# Side-chain swaps in a minibinder against a YtoQ family protein

Our target is a bacterial YtoQ family protein: MSLKLYLSGEIHTDWREQIIKGAAGLDVHFSGPVTDHEASDDCGVAIMGAEEDKFWHDHKGAKLNAIRTRKAISNADIVVVRFGDKYKQWNAAFDAGYASALGKSLIIMHGADHQHALKEVDAAALAVVETPNEVIRILTYVLDGKL

We start from this minibinder: GSDSFDELLEDYGVEEFFPADELEYMRKLADKGGGRGVSIMLSAAKYMPEEDRKAVKKLLKFAKDNPEDDDAPVKAMFAFAQYAVKALKNMKKS

Here is the predicted structure of the unmutated complex.
């Protein structure tokens, strides 16, 4: 049985791609706020941002995006939420609270500068990390049982 | 745009629960990239007990009244999700 990871949060860097590539060979499946095919194509960061804005400007799209997000988090084993250097990622905060309220295994990723602002979010997490490599190490331990 | 947000409000029937200044603040959050979270929260609003809607309103008012506080909207969105899960569970019970 593979692990299902939902990768939420910051959309302006390649952190998801780093995790997906670094987890090559691990029995994990990834999804994100746009779609599984967007995550598998590795070009999704710019498209995911544009698609989110598109869905918001179309109220049918906003409802469909809300349904996809709720289902994706509900189906995940682990939810990773990254808060980037720009603090205006309100959907990331929402996704973290939603995953926490559903009892999902939550990993929060942010720089040390955000510790105060995110202390309530961090308290809900099973792990708080700063880098994609730390997520990869967690997954390797969980799947292999090795340190 | 404002057209999509107004249609969303009409579809969910939430204008009776939130005064115009709170709805305008939620529109601003949606425009800044919080649209998914706002949409989910609005879809849950009519299933919220009145006390939970009041708690949501307090968080919105604090964030709105303290625009220099970058932490306030993060804390609000995190908490809104918990109220939304609670409200959606209540919907299933009815």
């Amino acid at each position: 049985m593979s692990l299902k990871l939902y990768l939420s949060g910051e959309i302006h860097t390649d952190w998801r791609e780093q995790i997906i590539k670094g987890a090559a060979g691990l029995d994990v499946h990834f999804s994100g706020p746009v779609t599984d095919h967007e995550a598998s194509d590795d070009c999704g960061v710019a498209i995911m941002g544009a698609e989110e804005d598109k869905f918001w400007h179309d109220h049918k799209g906003a409802k469909l995006n809300a349904i996809r997000t709720r289902k994706a988090i509900s189906n995940a084993d682990i939810v990773v939420v990254r808060f980037g250097d720009k603090y205006k990622q309100w959907n990331a905060a929402f996704d973290a609270g939603y995953a926490s309220a559903l009892g999902k295994s939550l990993i929060i990723m942010h720089g040390a500068d955000h510790q105060h602002a995110l202390k309530e979010v961090d308290a809900a997490a099973l792990a708080v990390v700063e880098t994609p490599n730390e997520v990869i190490r967690i997954l390797t331990y969980v799947l292999d049982g090795k340190l | 745009g404002s057209d999509s947000f107004d249609e969303l409000l009409e579809d969910y029937g939430v204008e009776e629960f939130f005064p115009a200044d709170e709805l305008e603040y939620m529109r601003k959050l949606a425009d800044k990239g919080g649209g998914r979270g706002v949409s989910i929260m609005l879809s849950a609003a009519k299933y919220m007990p009145e006390e939970d809607r009041k708690a949501v309103k307090k968080l919105l008012k604090f964030a709105k009244d303290n625009p220099e506080d970058d932490d306030a909207p993060v804390k609000a969105m995190f908490a809104f999700a918990q109220y939304a899960v609670k409200a959606l569970k209540n919907m299933k019970k009815s």

The structures we discuss are computed, and every effect on binding is an estimate drawn from them, untested by experiment.

## G1S/G34A

Let's begin with two binder glycines. Gly1, which becomes serine, has no lasting contact with the target. Gly34 in helix 3, which becomes alanine, grazes the target's Trp90 and Asn91.

The design scores about level with the start, which remains our parent sequence, the one we build on. Ser1 finds no partner, while Ala34 rests against target Trp90 and binder Leu8 reaches target His59. There seems to be room for a methyl group at position 34, without an evident reward.

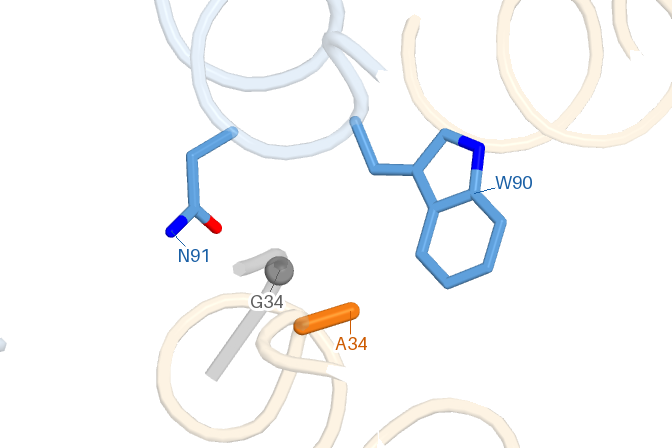
G34A beside target Trp90 and Asn91, with the old residue in gray, the new one in orange and the target's residues in blue. Each close-up shows one of several predicted models, with close polar atoms joined by dashes; some don't hold up in repeat predictions, and the text doesn't count them.

## L8I/F78Y

Binder Leu8, in helix 1, leans on target Trp56. Phe78, in helix 5, sits among the target's Ala96, Gly97, Glu120, Val121 and Ala124. We swap in isoleucine and tyrosine, respectively.

This pair is predicted to destabilize the complex, so we leave it behind. Ile8 moves to target His59, and Tyr78 gains target Ala93 but loses Glu120 and Ala124. Binder Arg36 also loses its backbone hydrogen bond to target Asn91. A hydroxyl may be awkward in this largely nonpolar pocket, though either swap could be responsible.

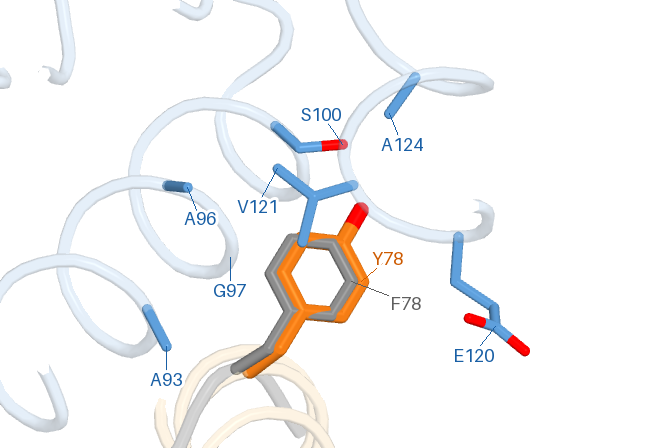
F78Y among target Ala93, Ala96, Gly97, Glu120, Val121 and Ala124.

## S4Q/E7D

In binder helix 1, Ser4 becomes glutamine and Glu7 shortens to aspartate. The serine only brushes target Trp56, Asp58 and His59, and the glutamate has no regular partner on the target.

Predicted stability hardly moves, and the parent sequence stays. Neither new side chain engages the target, which probably explains the indifference.

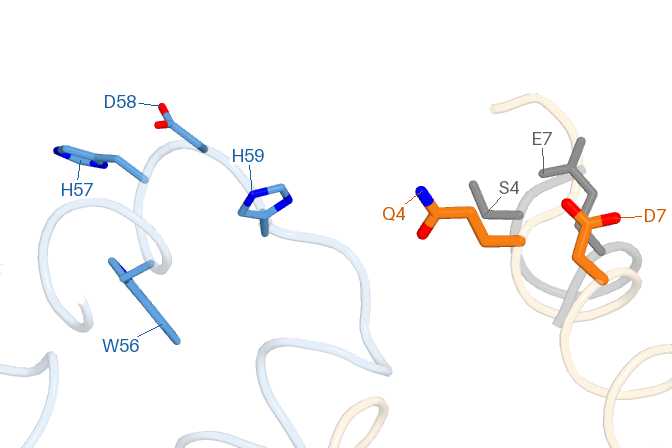
S4Q/E7D with target Trp56, His57, Asp58 and His59.

## F5Y/V85Y

Now we introduce two tyrosines. One replaces binder Phe5, which lies against target Trp56. The other replaces Val85 in helix 5, which meets target Tyr98, Ala101 and Leu102.

The design scores below the parent sequence and is dropped. Tyr5 switches to target Phe55, Tyr85 keeps the valine's neighbors, and binder Ile40 loses touch with target Arg70. Extra bulk or polarity may fit poorly on these hydrophobic patches, but we cannot tell which site matters.

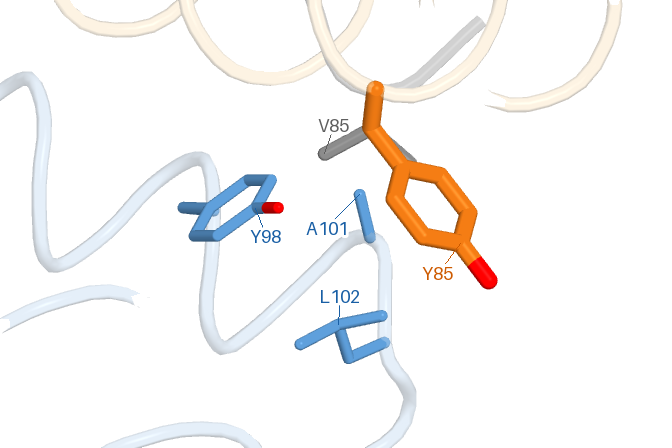
V85Y next to target Tyr98, Ala101 and Leu102.

## S4E/L88E

Here two binder residues become glutamate: Ser4, at the fringe of the interface, and Leu88 in helix 5, whose nonpolar side chain lies against target Arg70.

Together they are predicted to stabilize the complex, giving us a new parent sequence. Glu88 forms a salt bridge with target Arg70, and it both touches and hydrogen bonds to target Tyr98. Glu4 settles against target Trp56, and binder Leu8 adds target His59. Giving the arginine an opposite charge is a plausible source of the gain, although Glu4 may contribute.

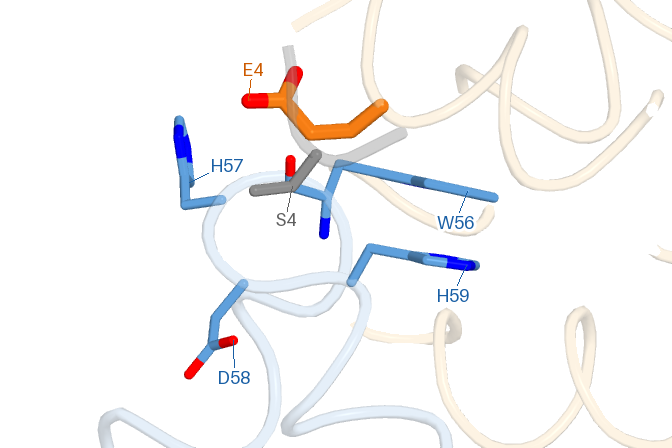
S4E alongside target Trp56, His57, Asp58 and His59.

## G34D/K75P

Binder Gly34, in light contact with target Trp90 and Asn91, becomes aspartate. Lys75 in helix 5, just reaching target Glu120, becomes proline.

This design scores far below the parent sequence, and we discard it. Both new residues make only glancing contacts. Binder Asp71 gains hydrogen bonds to target Gln89 and His114, but binder Gly33 and Gly37 lose their backbone hydrogen bonds to target Asn91. Proline may distort the helix, or the carboxylate may disturb the close approach to Asn91; the pair leaves both explanations open.

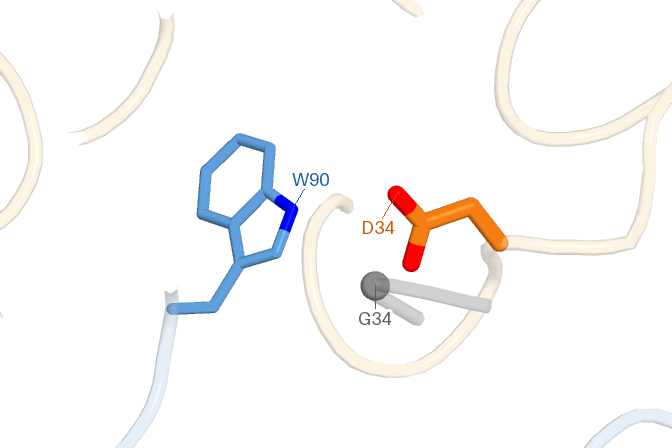
G34D near target Trp90, with the old binder laid onto the new pose.

## Q82K/E88L

In helix 5, binder Gln82 rests on target Gly97 and Ala101 and becomes lysine. Glu88, the partner of target Arg70 and Tyr98, returns to leucine.

The swaps are predicted to destabilize the complex, so neither is kept. Lys82 and Leu88 merely skim those same neighbors, and binder Glu4 comes off target Trp56. Losing the salt bridge and hydrogen bond at position 88 is a likely cost, possibly compounded by looser packing at 82.

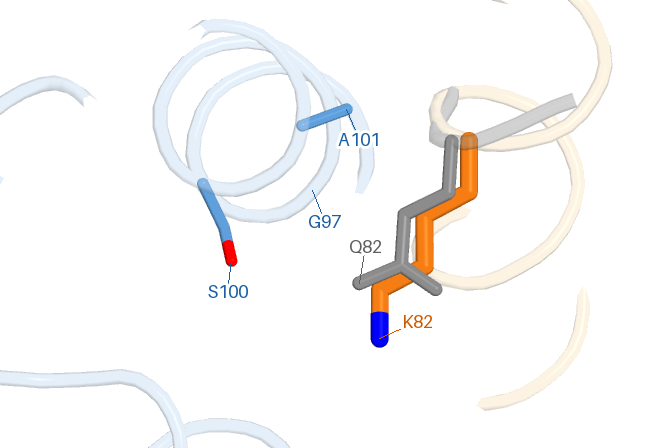
Q82K with target Gly97, Ser100 and Ala101.

## E88R

Consider a charge reversal on its own. Binder Glu88, which bridges to target Arg70 and hydrogen bonds to target Tyr98, becomes arginine.

The result scores below the parent sequence, so glutamate stays. Arg88 still touches target Arg70, but now two positive charges are close together and the bond to Tyr98 is gone. A new salt bridge from binder Lys75 to target Glu120 does not make up the difference. Because this swap stands alone, it is our clearest evidence that position 88 favors an acid over a base.

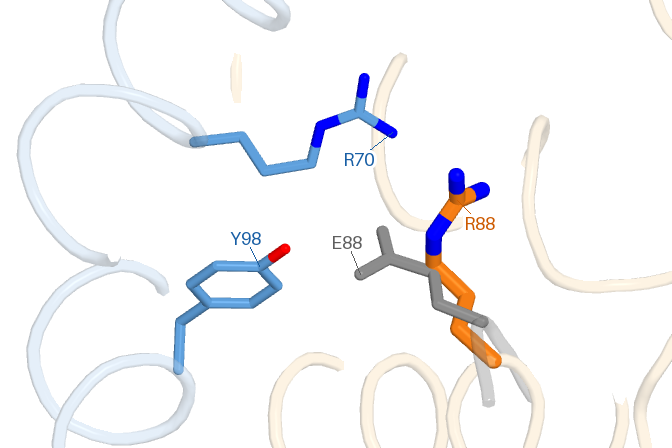
E88R beside target Arg70 and Tyr98.

## A79R/A81G

We turn to two alanines in binder helix 5. Ala79, with no consistent target contact, becomes arginine. Ala81, tucked against target Phe94, Gly97 and Tyr98, becomes glycine.

The design scores above the parent sequence and takes its place. Arg79 makes a salt bridge with target Glu120. Gly81 has only faint contacts, but binder Ala84 now meets target Phe94 and Tyr98, while binder Glu4 trades target Trp56 for Phe55. The charge pair may help, and removing a methyl group may let the helix settle differently. We cannot divide the credit.

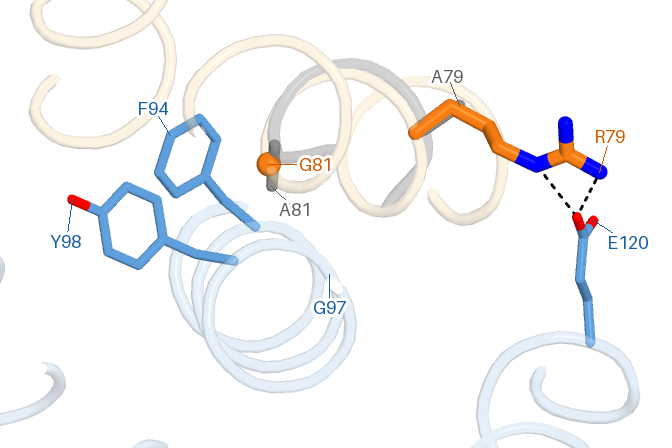
A79R/A81G with target Phe94, Gly97, Tyr98 and Glu120.

## Q82W

Binder Gln82, lying over target Gly97 and Ala101, now becomes the much larger tryptophan.

The complex is predicted to be about as stable as before, and we keep glutamine. Trp82 holds only target Ala101. Elsewhere, binder Arg27 gains a salt bridge with target Asp53, while binder Asp31 approaches the like-charged target Asp58. These changes may offset one another, and the large ring apparently finds no extra surface to cover.

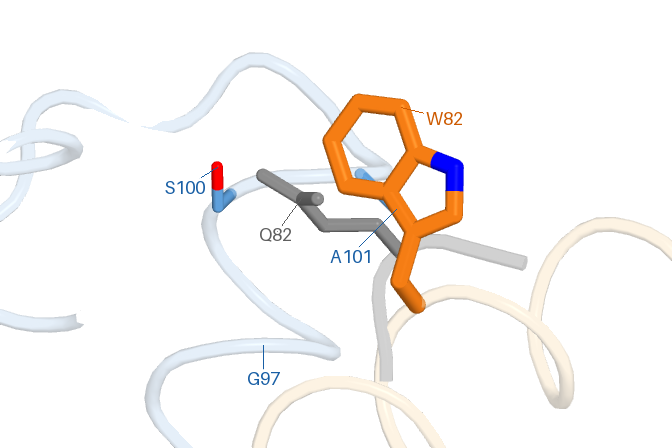
Q82W next to target Gly97, Ser100 and Ala101.

## M77F

Binder Met77, in helix 5, lies against two aromatic target residues, Trp90 and Phe94. We swap it for phenylalanine.

This single swap is predicted to stabilize the complex, and it joins the parent sequence. Phe77 keeps the same partners. Binder Glu88 adds packing against target Arg70, and binder Glu4 leaves target Phe55. A rigid ring probably fits this aromatic surface better than flexible methionine, so a swap can pay without changing its neighbors.

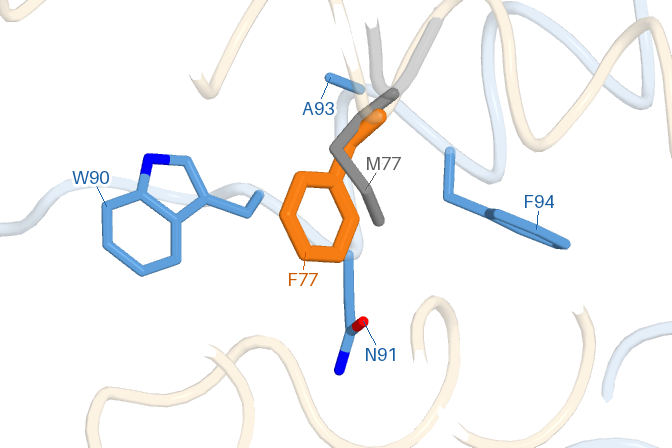
M77F among target Trp90, Asn91, Ala93 and Phe94.

## L42R/P73Y

Binder Leu42, in helix 3, grazes target Phe55 and becomes arginine. Pro73, early in helix 5, presses against target Trp90 and becomes tyrosine.

The prediction is a strongly destabilized complex, and the parent sequence stands. Arg42 has no stable partner. Tyr73 still meets target Trp90, but the binder shifts: its Leu29 and Lys32 leave that tryptophan, and its Gly33 loses the backbone hydrogen bond to target Asn91. The larger ring may crowd the residues around Trp90, though arginine could also disturb the binder's own packing.

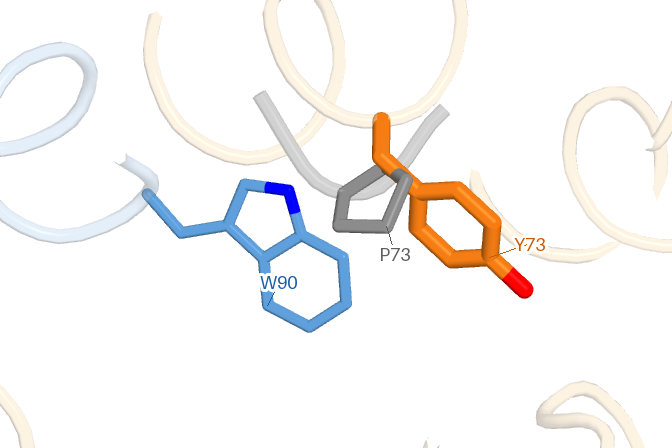
P73Y beside target Trp90.

## V74I

Binder Val74, in helix 5, sits loosely near target Trp90, Ala93, Ala117 and Leu118. Isoleucine lengthens it by one carbon.

The design scores roughly even with the parent sequence, so valine remains. Ile74 is just as loosely associated with the same residues, suggesting that the added carbon does little to tighten the fit.

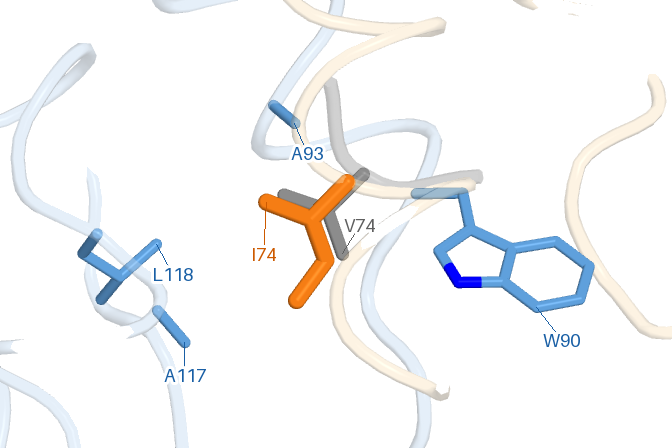
V74I with target Trp90, Ala93, Ala117 and Leu118.

## A30S

In binder helix 2, Ala30 makes no sustained contact with the target. We give it a hydroxyl by swapping in serine.

Predicted stability is essentially unchanged, and the swap is not carried forward. Ser30 also stays clear of the target, so its hydroxyl presumably has nothing to offer the interface.

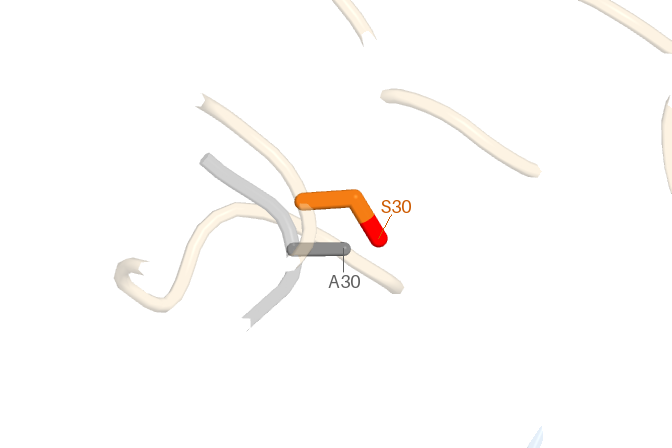
A30S, with no target residue near enough to be drawn.

## R36T/V85G

Binder Arg36, in helix 3, lies along target Asn65, Ala66, Thr69 and Asn91, with a backbone hydrogen bond to Asn91 and a salt bridge to target Asp95. It becomes threonine. Binder Val85, against target Tyr98, Ala101 and Leu102, becomes glycine.

This design scores about the same as the parent sequence, which we retain. Thr36 keeps only target Asn65 and Ala66, and Gly85 scarcely reaches its neighbors. The binder repositions, however: its Ile40 meets target Thr69, its Lys89 meets target Leu102, and its Gly81 bonds backbone to backbone with target Tyr98. These new contacts may compensate for the lost ones.

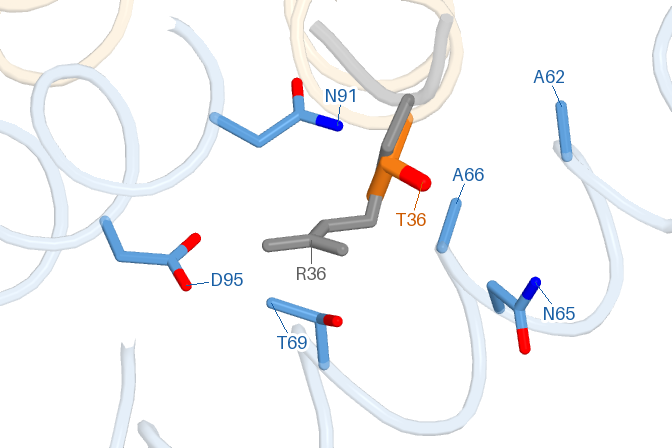
R36T among target Ala62, Asn65, Ala66, Thr69, Asn91 and Asp95.

## F5M/G37L

Binder Phe5, resting on target Phe55 and Trp56, becomes methionine. Gly37 in helix 3, which makes a backbone hydrogen bond to target Asn91, becomes leucine.

The pair scores below the parent sequence and is set aside. Met5 loses hold of the target. Leu37 touches target Trp90, Asn91 and Phe94, but neither it nor binder Gly33 keeps the hydrogen bond to Asn91. The cost could come from lost aromatic packing, from leucine pushing the backbone away, or from both.

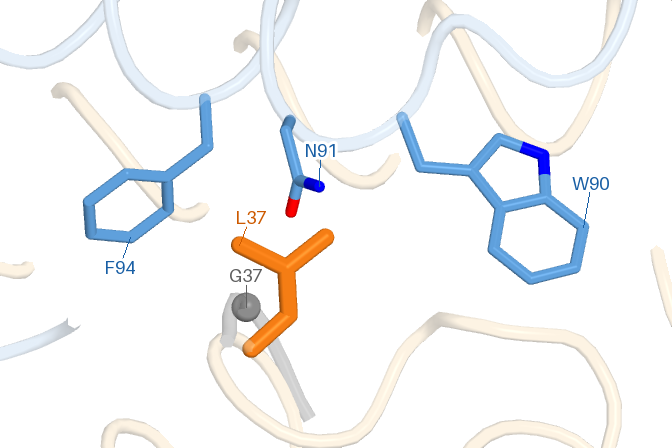
G37L beside target Trp90, Asn91 and Phe94.

## S4E/M77F/A79R/A81G/L88E

The best design overall carries these five swaps and scores far above the start, with a confidently predicted interface.

Its sequence is: GSDEFDELLEDYGVEEFFPADELEYMRKLADKGGGRGVSIMLSAAKYMPEEDRKAVKKLLKFAKDNPEDDDAPVKAFFRFGQYAVKAEKNMKKS

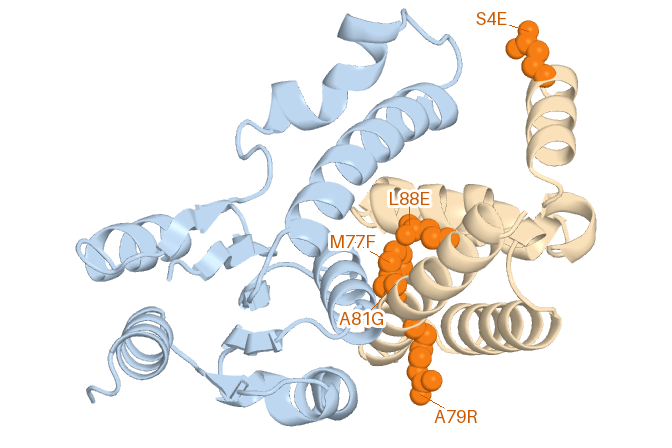
The whole final complex, with the target in pale blue, the binder in pale orange and the side chains that differ from the start as orange spheres.

So what does this target want? The predictions favor a largely hydrophobic face on binder helix 5: an aromatic ring at 77 against target Trp90 and Phe94, phenylalanine at 78 in the pocket by target Val121, and small residues at 81 and 84. Around that face they favor complementary charges, with glutamate at 88 for target Arg70 and Tyr98, and arginine at 79 for target Glu120. Single swaps support Phe77 and Glu88, whereas Arg79 and Gly81 are supported only as a pair.

Elsewhere in the model, binder Leu29, Lys32 and Pro73 surround target Trp90, and glycines at 33 and 37 bring the backbone up to target Asn91. Binder Phe5, Leu8 and Tyr12 cover the patch around target Trp56. Binder Arg36 is well connected, yet appears replaceable when Val85 also shrinks and the pose adjusts.

The predictions argue against a positive charge at 88. With less certainty, because the swaps come in pairs, they also favor keeping Phe5 and avoiding aspartate at 34, bulk at 37 or 73, proline at 75 and tyrosine at 78 or 85.